Mutations in an antibody Fv designed against an Enterococcaceae glutaredoxin family protein

The binder, an antibody Fv, covers a surface made up of helical turns, a few strand residues and adjoining loops on its target, a glutaredoxin family protein from Enterococcaceae. This surface mixes hydrophobic side chains with exposed backbone and charged groups. All structures and binding effects described here are computed, not observed in experiments.

Target sequence: MSKDSKVIVFSKAGCGQCFGAKMFLKQHNIPFEEIDIEASDENRKNFDQYGFDSLPVIVSPVIEPFSGFRPSNLQEIKEGMIS

Starting design: VH: QVQLQQSDAELVKPGASVKISCKASGYTFIFMFVHWVKQKPEQGLEWIGYIVLQTGLTKYNEKFKGKATLTADKSSSTAYMQLNSLTSEDSAVYFCKMSGINYWGQGTTLTVSS VL: DIVMTQSQKFMSTSLGNRVSVTCKASQNVGDDVAWFQQKPGQSPKTLIYSASKRASGVPDRFTGSGSGTDFTLTINNVQSEDLAEYFCQQTKRLPYTFGGGTKLEIK

A model of the two together, with the target as the first chain:
Amino acid sequence: MSKDSKVIVFSKAGCGQCFGAKMFLKQHNIPFEEIDIEASDENRKNFDQYGFDSLPVIVSPVIEPFSGFRPSNLQEIKEGMIS
Amino acid sequence: QVQLQQSDAELVKPGASVKISCKASGYTFIFMFVHWVKQKPEQGLEWIGYIVLQTGLTKYNEKFKGKATLTADKSSSTAYMQLNSLTSEDSAVYFCKMSGINYWGQGTTLTVSS
Amino acid sequence: DIVMTQSQKFMSTSLGNRVSVTCKASQNVGDDVAWFQQKPGQSPKTLIYSASKRASGVPDRFTGSGSGTDFTLTINNVQSEDLAEYFCQQTKRLPYTFGGGTKLEIK
Repeated sequence: MSKDSKVIVFSKAGCGQCFGAKMFLKQHNIPFEEIDIEASDENRKNFDQYGFDSLPVIVSPVIEPFSGFRPSNLQEIKEGMIS
Repeated sequence: QVQLQQSDAELVKPGASVKISCKASGYTFIFMFVHWVKQKPEQGLEWIGYIVLQTGLTKYNEKFKGKATLTADKSSSTAYMQLNSLTSEDSAVYFCKMSGINYWGQGTTLTVSS
Repeated sequence: DIVMTQSQKFMSTSLGNRVSVTCKASQNVGDDVAWFQQKPGQSPKTLIYSASKRASGVPDRFTGSGSGTDFTLTINNVQSEDLAEYFCQQTKRLPYTFGGGTKLEIK
């Protein structure tokens, strides 16, 4: 697993903004790992460390972590990951 | 529990350089963005730049290019800021702040005195 | 650079009151605004991110509002521990910039 080229998406089932973020990443062929915060206590703990109170939380090597479906932030990730 | 521990206060002479450290512990972040912020007494806060601890990627406030150099040692989970050609204008408290919402170091006071 | 202006440098209030701290951006920053609290002798602490979302552990008497260029931090039911300086910050464009701060006194 290349940590330097990977995007992390913290998510849960039924999260519309999570769906939007994942679809953006898929449509642009940006590899990502999804972490379901309801699948284990460890996943929830890792999510909580970021201090956001909403989903998704997007983590990348390109820009600092952010919460929500934010197309402009995702576009910046796309441009940084491709170059 | 995530903690950021900064190096001790420095008293230095004009023209010298100083290297301030920020050691992170208790985290599980894959990418840690370490920001540096300057605070002078009775003046606001200034963003200096950030470094990604794991990759060494940096972004600088143009105002601080040439003054500040950000580096990192991934193996020790430590970010560094070197300040060069010090003058009295560099006397301030310097904070590191990690990605996520509320992880700030305790601050490092730098006094540049003749 | 985007200038963040907090027009009130000092504000004074009483326990239990509501106070509003304002911040104006020189350009549209969307909702890419954070609010910080700094108590005397301490590091800053994030209260609000994305203009209106409370950071984890922040009491619900702190609320953020606004978008674009005009932003407000409202403190309801002011408590003695709210004695601090409050800063806004934009994170829309590098370099990130802070407002000049508003010191809250409690009489």

Numbering is sequential along each chain and follows no antibody scheme. In the starting model, the first heavy-chain loop, CDR-H1, reaches from target Q49 and Y50 to the target loop at S60 to E64, while CDR-H3 lies against target Q49 to F52. The light chain meets target F52, D53 and R70. Each round mutates the parent, the best design so far, and is compared with it.

Round 1 makes heavy-chain F31→K, replacing a CDR-H1 ring that rests against target D4, S60 and P61. The mutation is predicted to impair binding. The lysine hydrogen-bonds to the backbone of target K3, D4 and K6 and lies along D4, I8 and V59, but no longer covers S60 and P61. The new polar contacts probably do not repay the loss of aromatic packing.

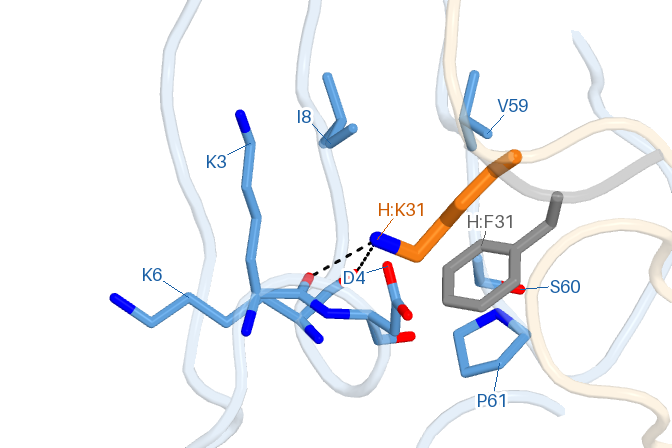
Heavy-chain F31→K, with the old side chain in gray, the new one in orange, and target residues including D4, I8, S60 and P61 in blue. Dashes in these pictures mark polar contacts in a single prediction; the text goes by what most predictions agree on, which may be fewer bonds.

In round 2, heavy-chain F33→K changes the CDR-H1 residue that spans target P61 to E64. The design ranks worse. The lysine bonds to the backbone of target S60 and I63, and the binder shifts, taking heavy-chain F31 off target S60 and P61. A flexible, charged side chain seems a poor substitute for a ring against this partly hydrophobic loop.

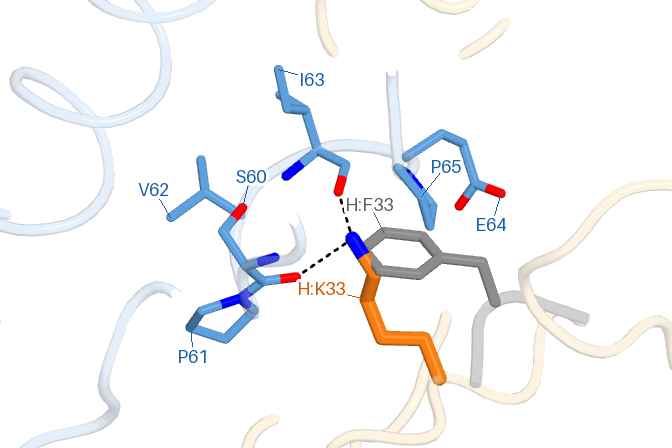
Heavy-chain F33→K beside target S60 to E64 and P65.

Round 3 combines heavy-chain Y27→G/F29→L with light-chain D31→E. In the parent, heavy-chain Y27 grazes target Q49, heavy-chain F29 rests on target Q49 and Y50, and light-chain D31 forms a salt bridge with target R70. The set is predicted to be harmless but offers no gain, so it is not kept. Leucine retains the packing partners of the phenylalanine, whereas the glutamate finds no lasting contact. New hydrogen bonds, including one from heavy-chain S99 to target E64, may offset the missing salt bridge.

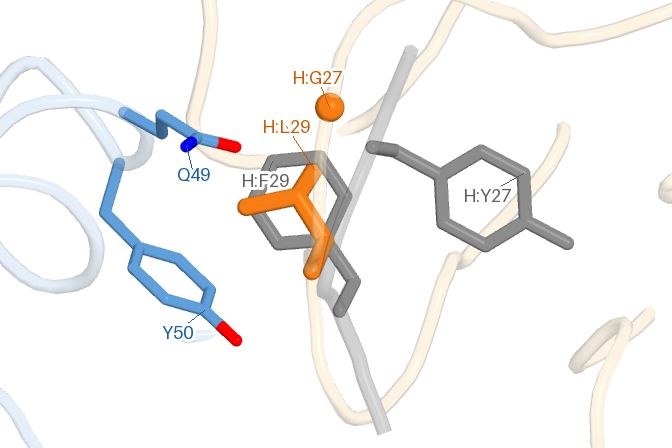
Heavy-chain Y27→G/F29→L with target Q49 and Y50.

Light-chain D32→N, in round 4, removes the charge from another CDR-L1 residue paired with target R70. The design ranks about the same, and the parent stays. The asparagine still hydrogen-bonds to that arginine, which suggests that a neutral polar group is enough here.

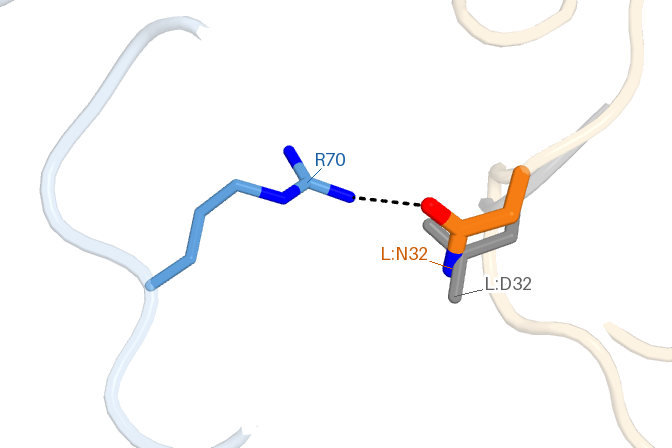
Light-chain D32→N next to target R70.

Round 5 puts a small branched side chain, through heavy-chain F31→V, in place of the ring on target D4, S60 and P61. The modelled interface deteriorates. Valine only skims these residues and their neighbors, so hydrophobicity without reach appears insufficient.

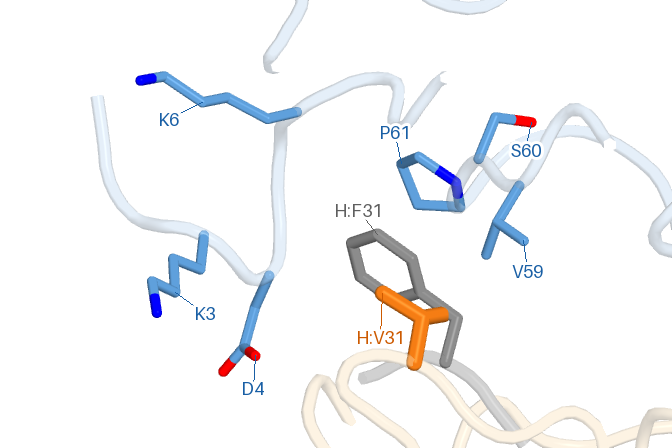
Heavy-chain F31→V among target D4, V59, S60 and P61.

Round 6 joins heavy-chain F31→D/Y103→F to light-chain Y49→L. Besides the same ring, this alters CDR-H3 Y103, which lies against target Q49 and bonds to its backbone, and light-chain framework Y49, which rests on target F52 and bonds to target D53. The combination is computed to be unfavorable. The aspartate and leucine make only glancing contact, and the new phenylalanine has no stable partner. Lost packing or lost hydrogen bonds could be responsible, and their shares cannot be separated.

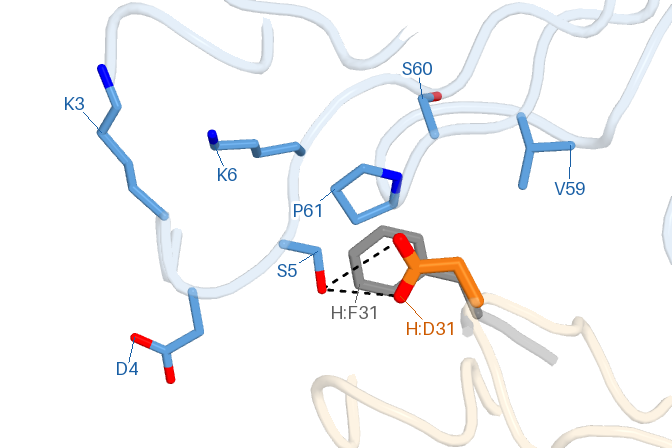
Heavy-chain F31→D with target K3 to K6 and V59 to P61.

In round 7, heavy-chain L57→K alters a CDR-H2 residue that just brushes target P61 and V62. The mutation is predicted to be helpful and is carried forward. The lysine is equally peripheral, and heavy-chain I101 loses its backbone hydrogen bond to target Y50, so the contacts do not explain the gain.

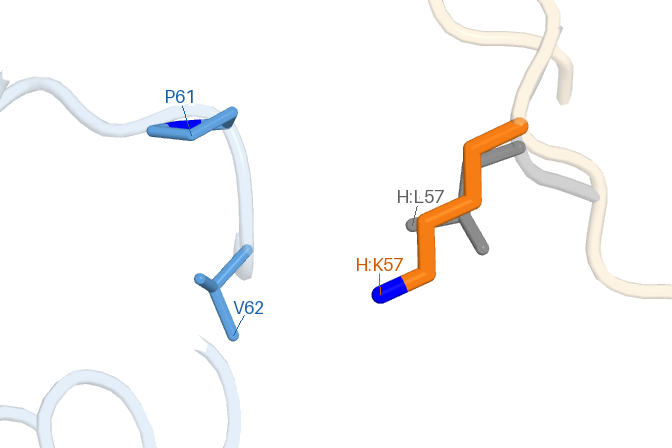
Heavy-chain L57→K near target P61 and V62.

Round 8 applies heavy-chain F33→I and light-chain D31→E/Y49→S to the new parent. The original residues respectively cover target P61 to E64, pair with target R70, and engage target F52 and D53. The design ranks far worse. No reliable placement of the binder emerges, so new contacts cannot be described. Removing aromatic rings from both chains at once is a plausible cause.

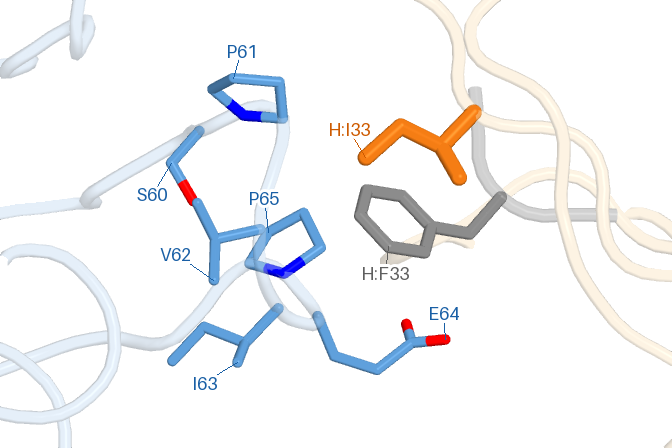
Heavy-chain F33→I with target S60 to P65.

Heavy-chain I30→Y, in round 9, enlarges a CDR-H1 side chain that touches target I8. The change is computed to be neutral and is not retained. The tyrosine reaches target I35 as well as I8, but this extra hydrophobic contact apparently adds little.

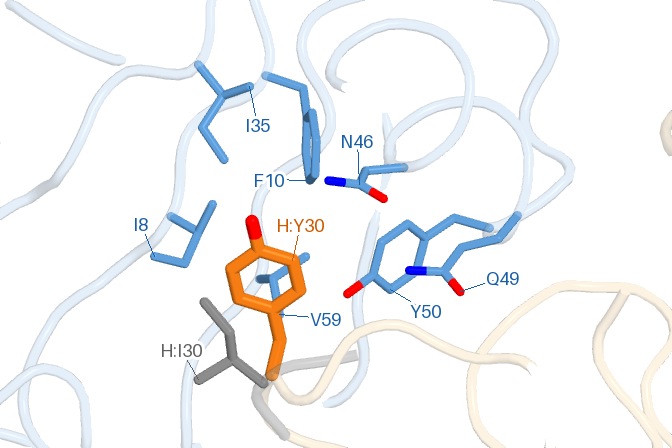
Heavy-chain I30→Y with target I8, F10, I35 and Y50.

Round 10 makes light-chain S50→W in CDR-L2, where the serine is only just within reach of target R70. The mutation is predicted to be harmful. The tryptophan spreads over target F52, F66, S67 and R70, but neighboring light-chain Y49 loses its hydrogen bonds to target D53, and heavy-chain G26 loses its backbone bond to target Q49. The bulky ring may gain its contacts by disturbing existing ones.

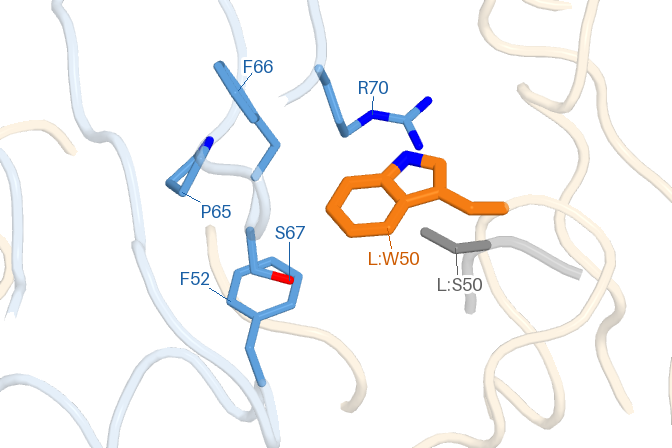
Light-chain S50→W with target F52, F66, S67 and R70.

Round 11 repeats light-chain D32→N, removing the salt bridge to target R70 in a parent that now carries heavy-chain K57. The ranking is essentially unchanged, and the aspartate stays. This time the asparagine scarcely meets the arginine, implying that even the hydrogen bond seen in round 4 is dispensable.

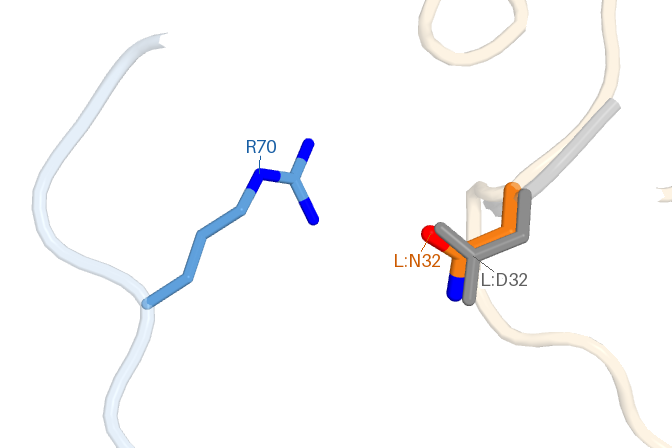
Light-chain D32→N and target R70.

Round 12 combines heavy-chain Y103→F with light-chain Y49→F/R54→H. The heavy-chain tyrosine bonds to the backbone of target Q49, the light-chain tyrosine bonds to target D53, and the CDR-L2 arginine grazes that same aspartate. Together the mutations are predicted to impair binding. Light-chain F49 still rests on target F52 but cannot make the hydroxyl's bonds, and the other new residues hold no steady contact. The tyrosine hydroxyls may therefore be useful, although neither is removed alone.

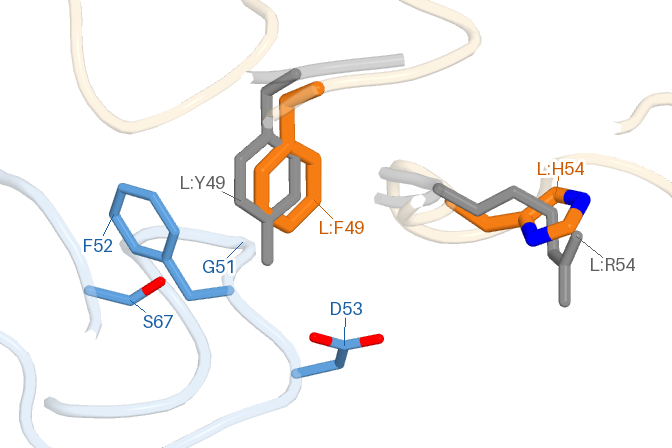
Light-chain Y49→F/R54→H with target G51, F52, D53 and S67.

Round 13 makes heavy-chain Y27→Q/F33→Y/I101→P. In the parent these residues respectively brush target Q49, cover target P61 to E64, and touch target G51. The modelled interface improves, and all three mutations pass into the parent. Heavy-chain Y33 lies over target I63, E64 and P65 and bonds to the I63 backbone, combining a ring with the kind of polar contact that lysine made in round 2. Heavy-chain P101 sits on target G51 and F52, and the backbone of heavy-chain Q27 bonds to target Q49. Nearby, heavy-chain G26 and T28 give up hydrogen bonds, while heavy-chain F29 gains target F10, I35 and N46. A better-seated CDR-H1 may account for the result, but no single mutation can be credited.

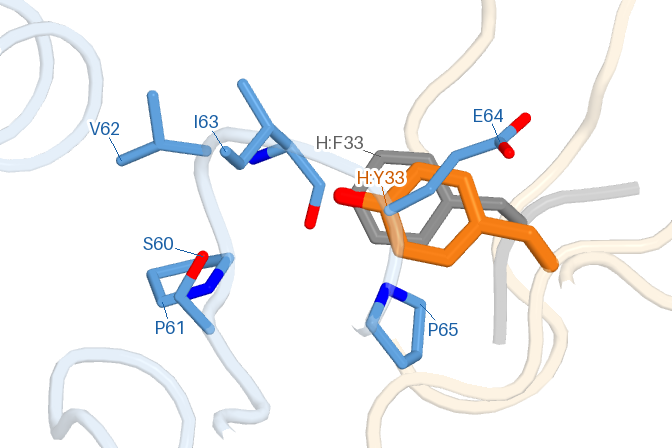
Heavy-chain F33→Y alongside target S60 to P65.

In round 14, heavy-chain I30→M/M32→Q/Y33→V alters more of CDR-H1. The isoleucine bonds through its backbone to target Y50, the methionine lies on target Q49 and Y50, and the tyrosine covers target I63 to P65. The set is computed to be strongly unfavorable. Heavy-chain M30 and Q32 keep the earlier contacts, adding packing on target I8 and a hydrogen bond to target Q49, respectively. The valine retains target E64 and P65 but loses I63. The missing ring is the likeliest cause, though placing a polar glutamine against target Y50 could also be costly.

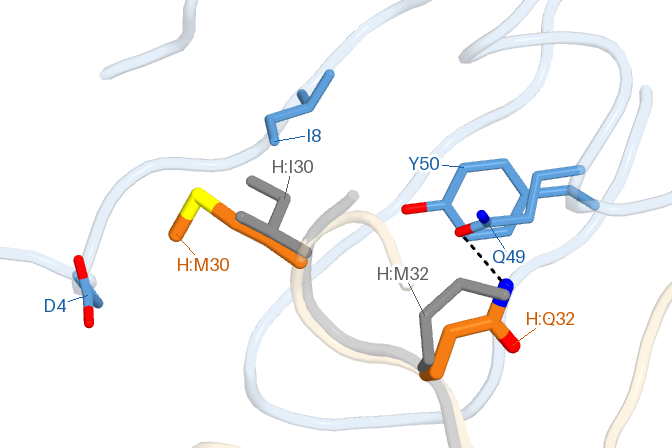
Heavy-chain I30→M/M32→Q with target D4, I8, Q49 and Y50.

Round 15 returns to heavy-chain I30→Y, now that the isoleucine contacts the target through its backbone bond to Y50. The mutation is predicted to be harmless, without improving on the parent, and is not kept. The tyrosine preserves that bond and touches target K3 and I8, while heavy-chain Y33 and K57 gain bonds to the target backbone. As in round 9, added contact does not translate into a better ranking.

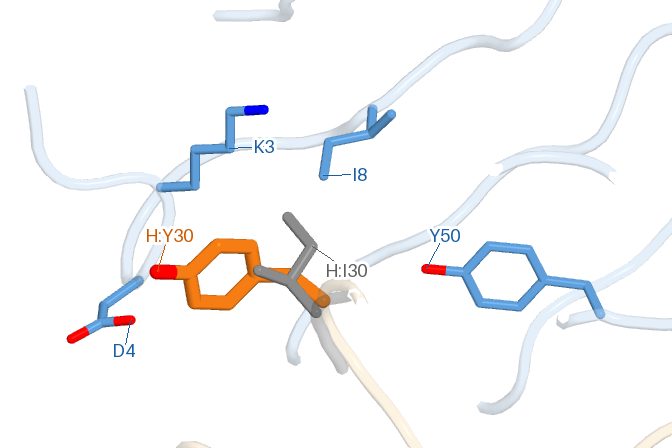
Heavy-chain I30→Y with target K3, D4, I8 and Y50.

Round 16 makes heavy-chain N102→G, removing a CDR-H3 side chain that hydrogen-bonds to the backbone of target Q49. The mutation is predicted to improve binding and is kept. Glycine has no persistent contact of its own, but heavy-chain Q1 now touches target G51, heavy-chain Y33 bonds to the backbone of target S60, and heavy-chain S99 bonds to target E64. The benefit is probably indirect, with a small, flexible residue after the proline letting the surrounding structure settle.

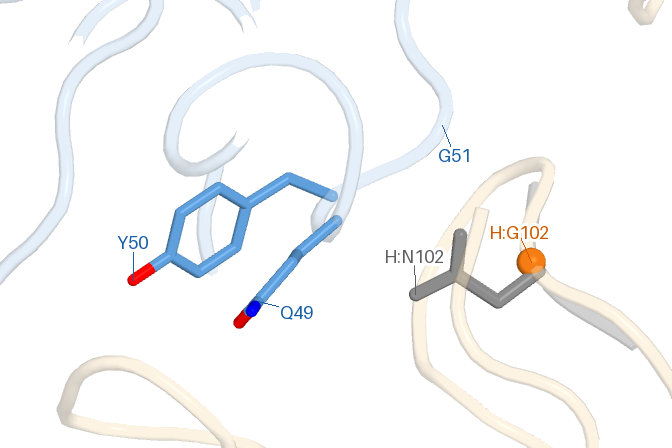
Heavy-chain N102→G near target Q49, Y50 and G51.

The best design overall is that of round 16, with heavy-chain Y27→Q/F33→Y/L57→K/I101→P/N102→G and an unchanged light chain. It ranks far better than the start, and its interface is predicted with confidence.

Final design: VH: QVQLQQSDAELVKPGASVKISCKASGQTFIFMYVHWVKQKPEQGLEWIGYIVLQTGKTKYNEKFKGKATLTADKSSSTAYMQLNSLTSEDSAVYFCKMSGPGYWGQGTTLTVSS VL: DIVMTQSQKFMSTSLGNRVSVTCKASQNVGDDVAWFQQKPGQSPKTLIYSASKRASGVPDRFTGSGSGTDFTLTINNVQSEDLAEYFCQQTKRLPYTFGGGTKLEIK

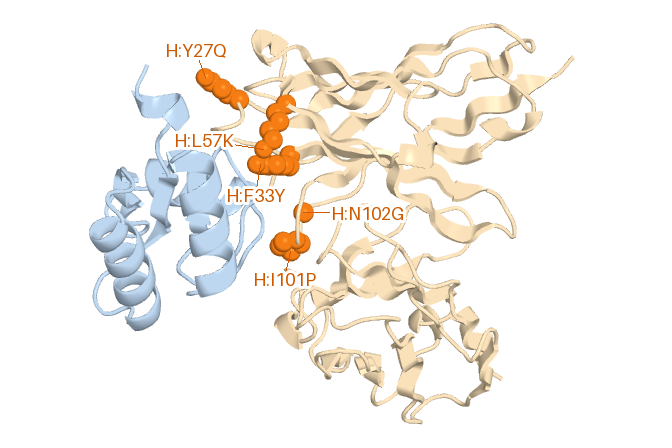
The whole final complex, with the target in pale blue, the binder in pale orange and the side chains that differ from the start as orange spheres.

The predictions favor an interface carried by aromatic residues in CDR-H1. Heavy-chain position 31 prefers phenylalanine to lysine or valine against target D4 and V59 to P61. Heavy-chain position 33 suits a ring over target I63 to P65, where tyrosine can also bond to the backbone. Every variant lacking either ring ranks worse, though several carry other mutations. Heavy-chain F29 and M32 add hydrophobic cover around target Y50, with leucine tolerated at 29 in an early combination, while heavy-chain position 30 accepts isoleucine or tyrosine.

Around this core, the models favor glycine at heavy-chain 102, beside a proline on target G51 and F52, and lysine at heavy-chain 57, which in the final complex bonds to the backbone of target P61 and V62. Target E64 receives hydrogen bonds from heavy-chain H35 and S99 and light-chain Y96, none of which is varied. Target R70 pairs with light-chain D31 and D32, although either salt bridge alone appears expendable. The predictions argue against small or charged residues at heavy-chain 31 and 33, against tryptophan at light-chain 50 and, on the weaker evidence of combined mutations, against replacing the tyrosines at light-chain 49 and heavy-chain 103.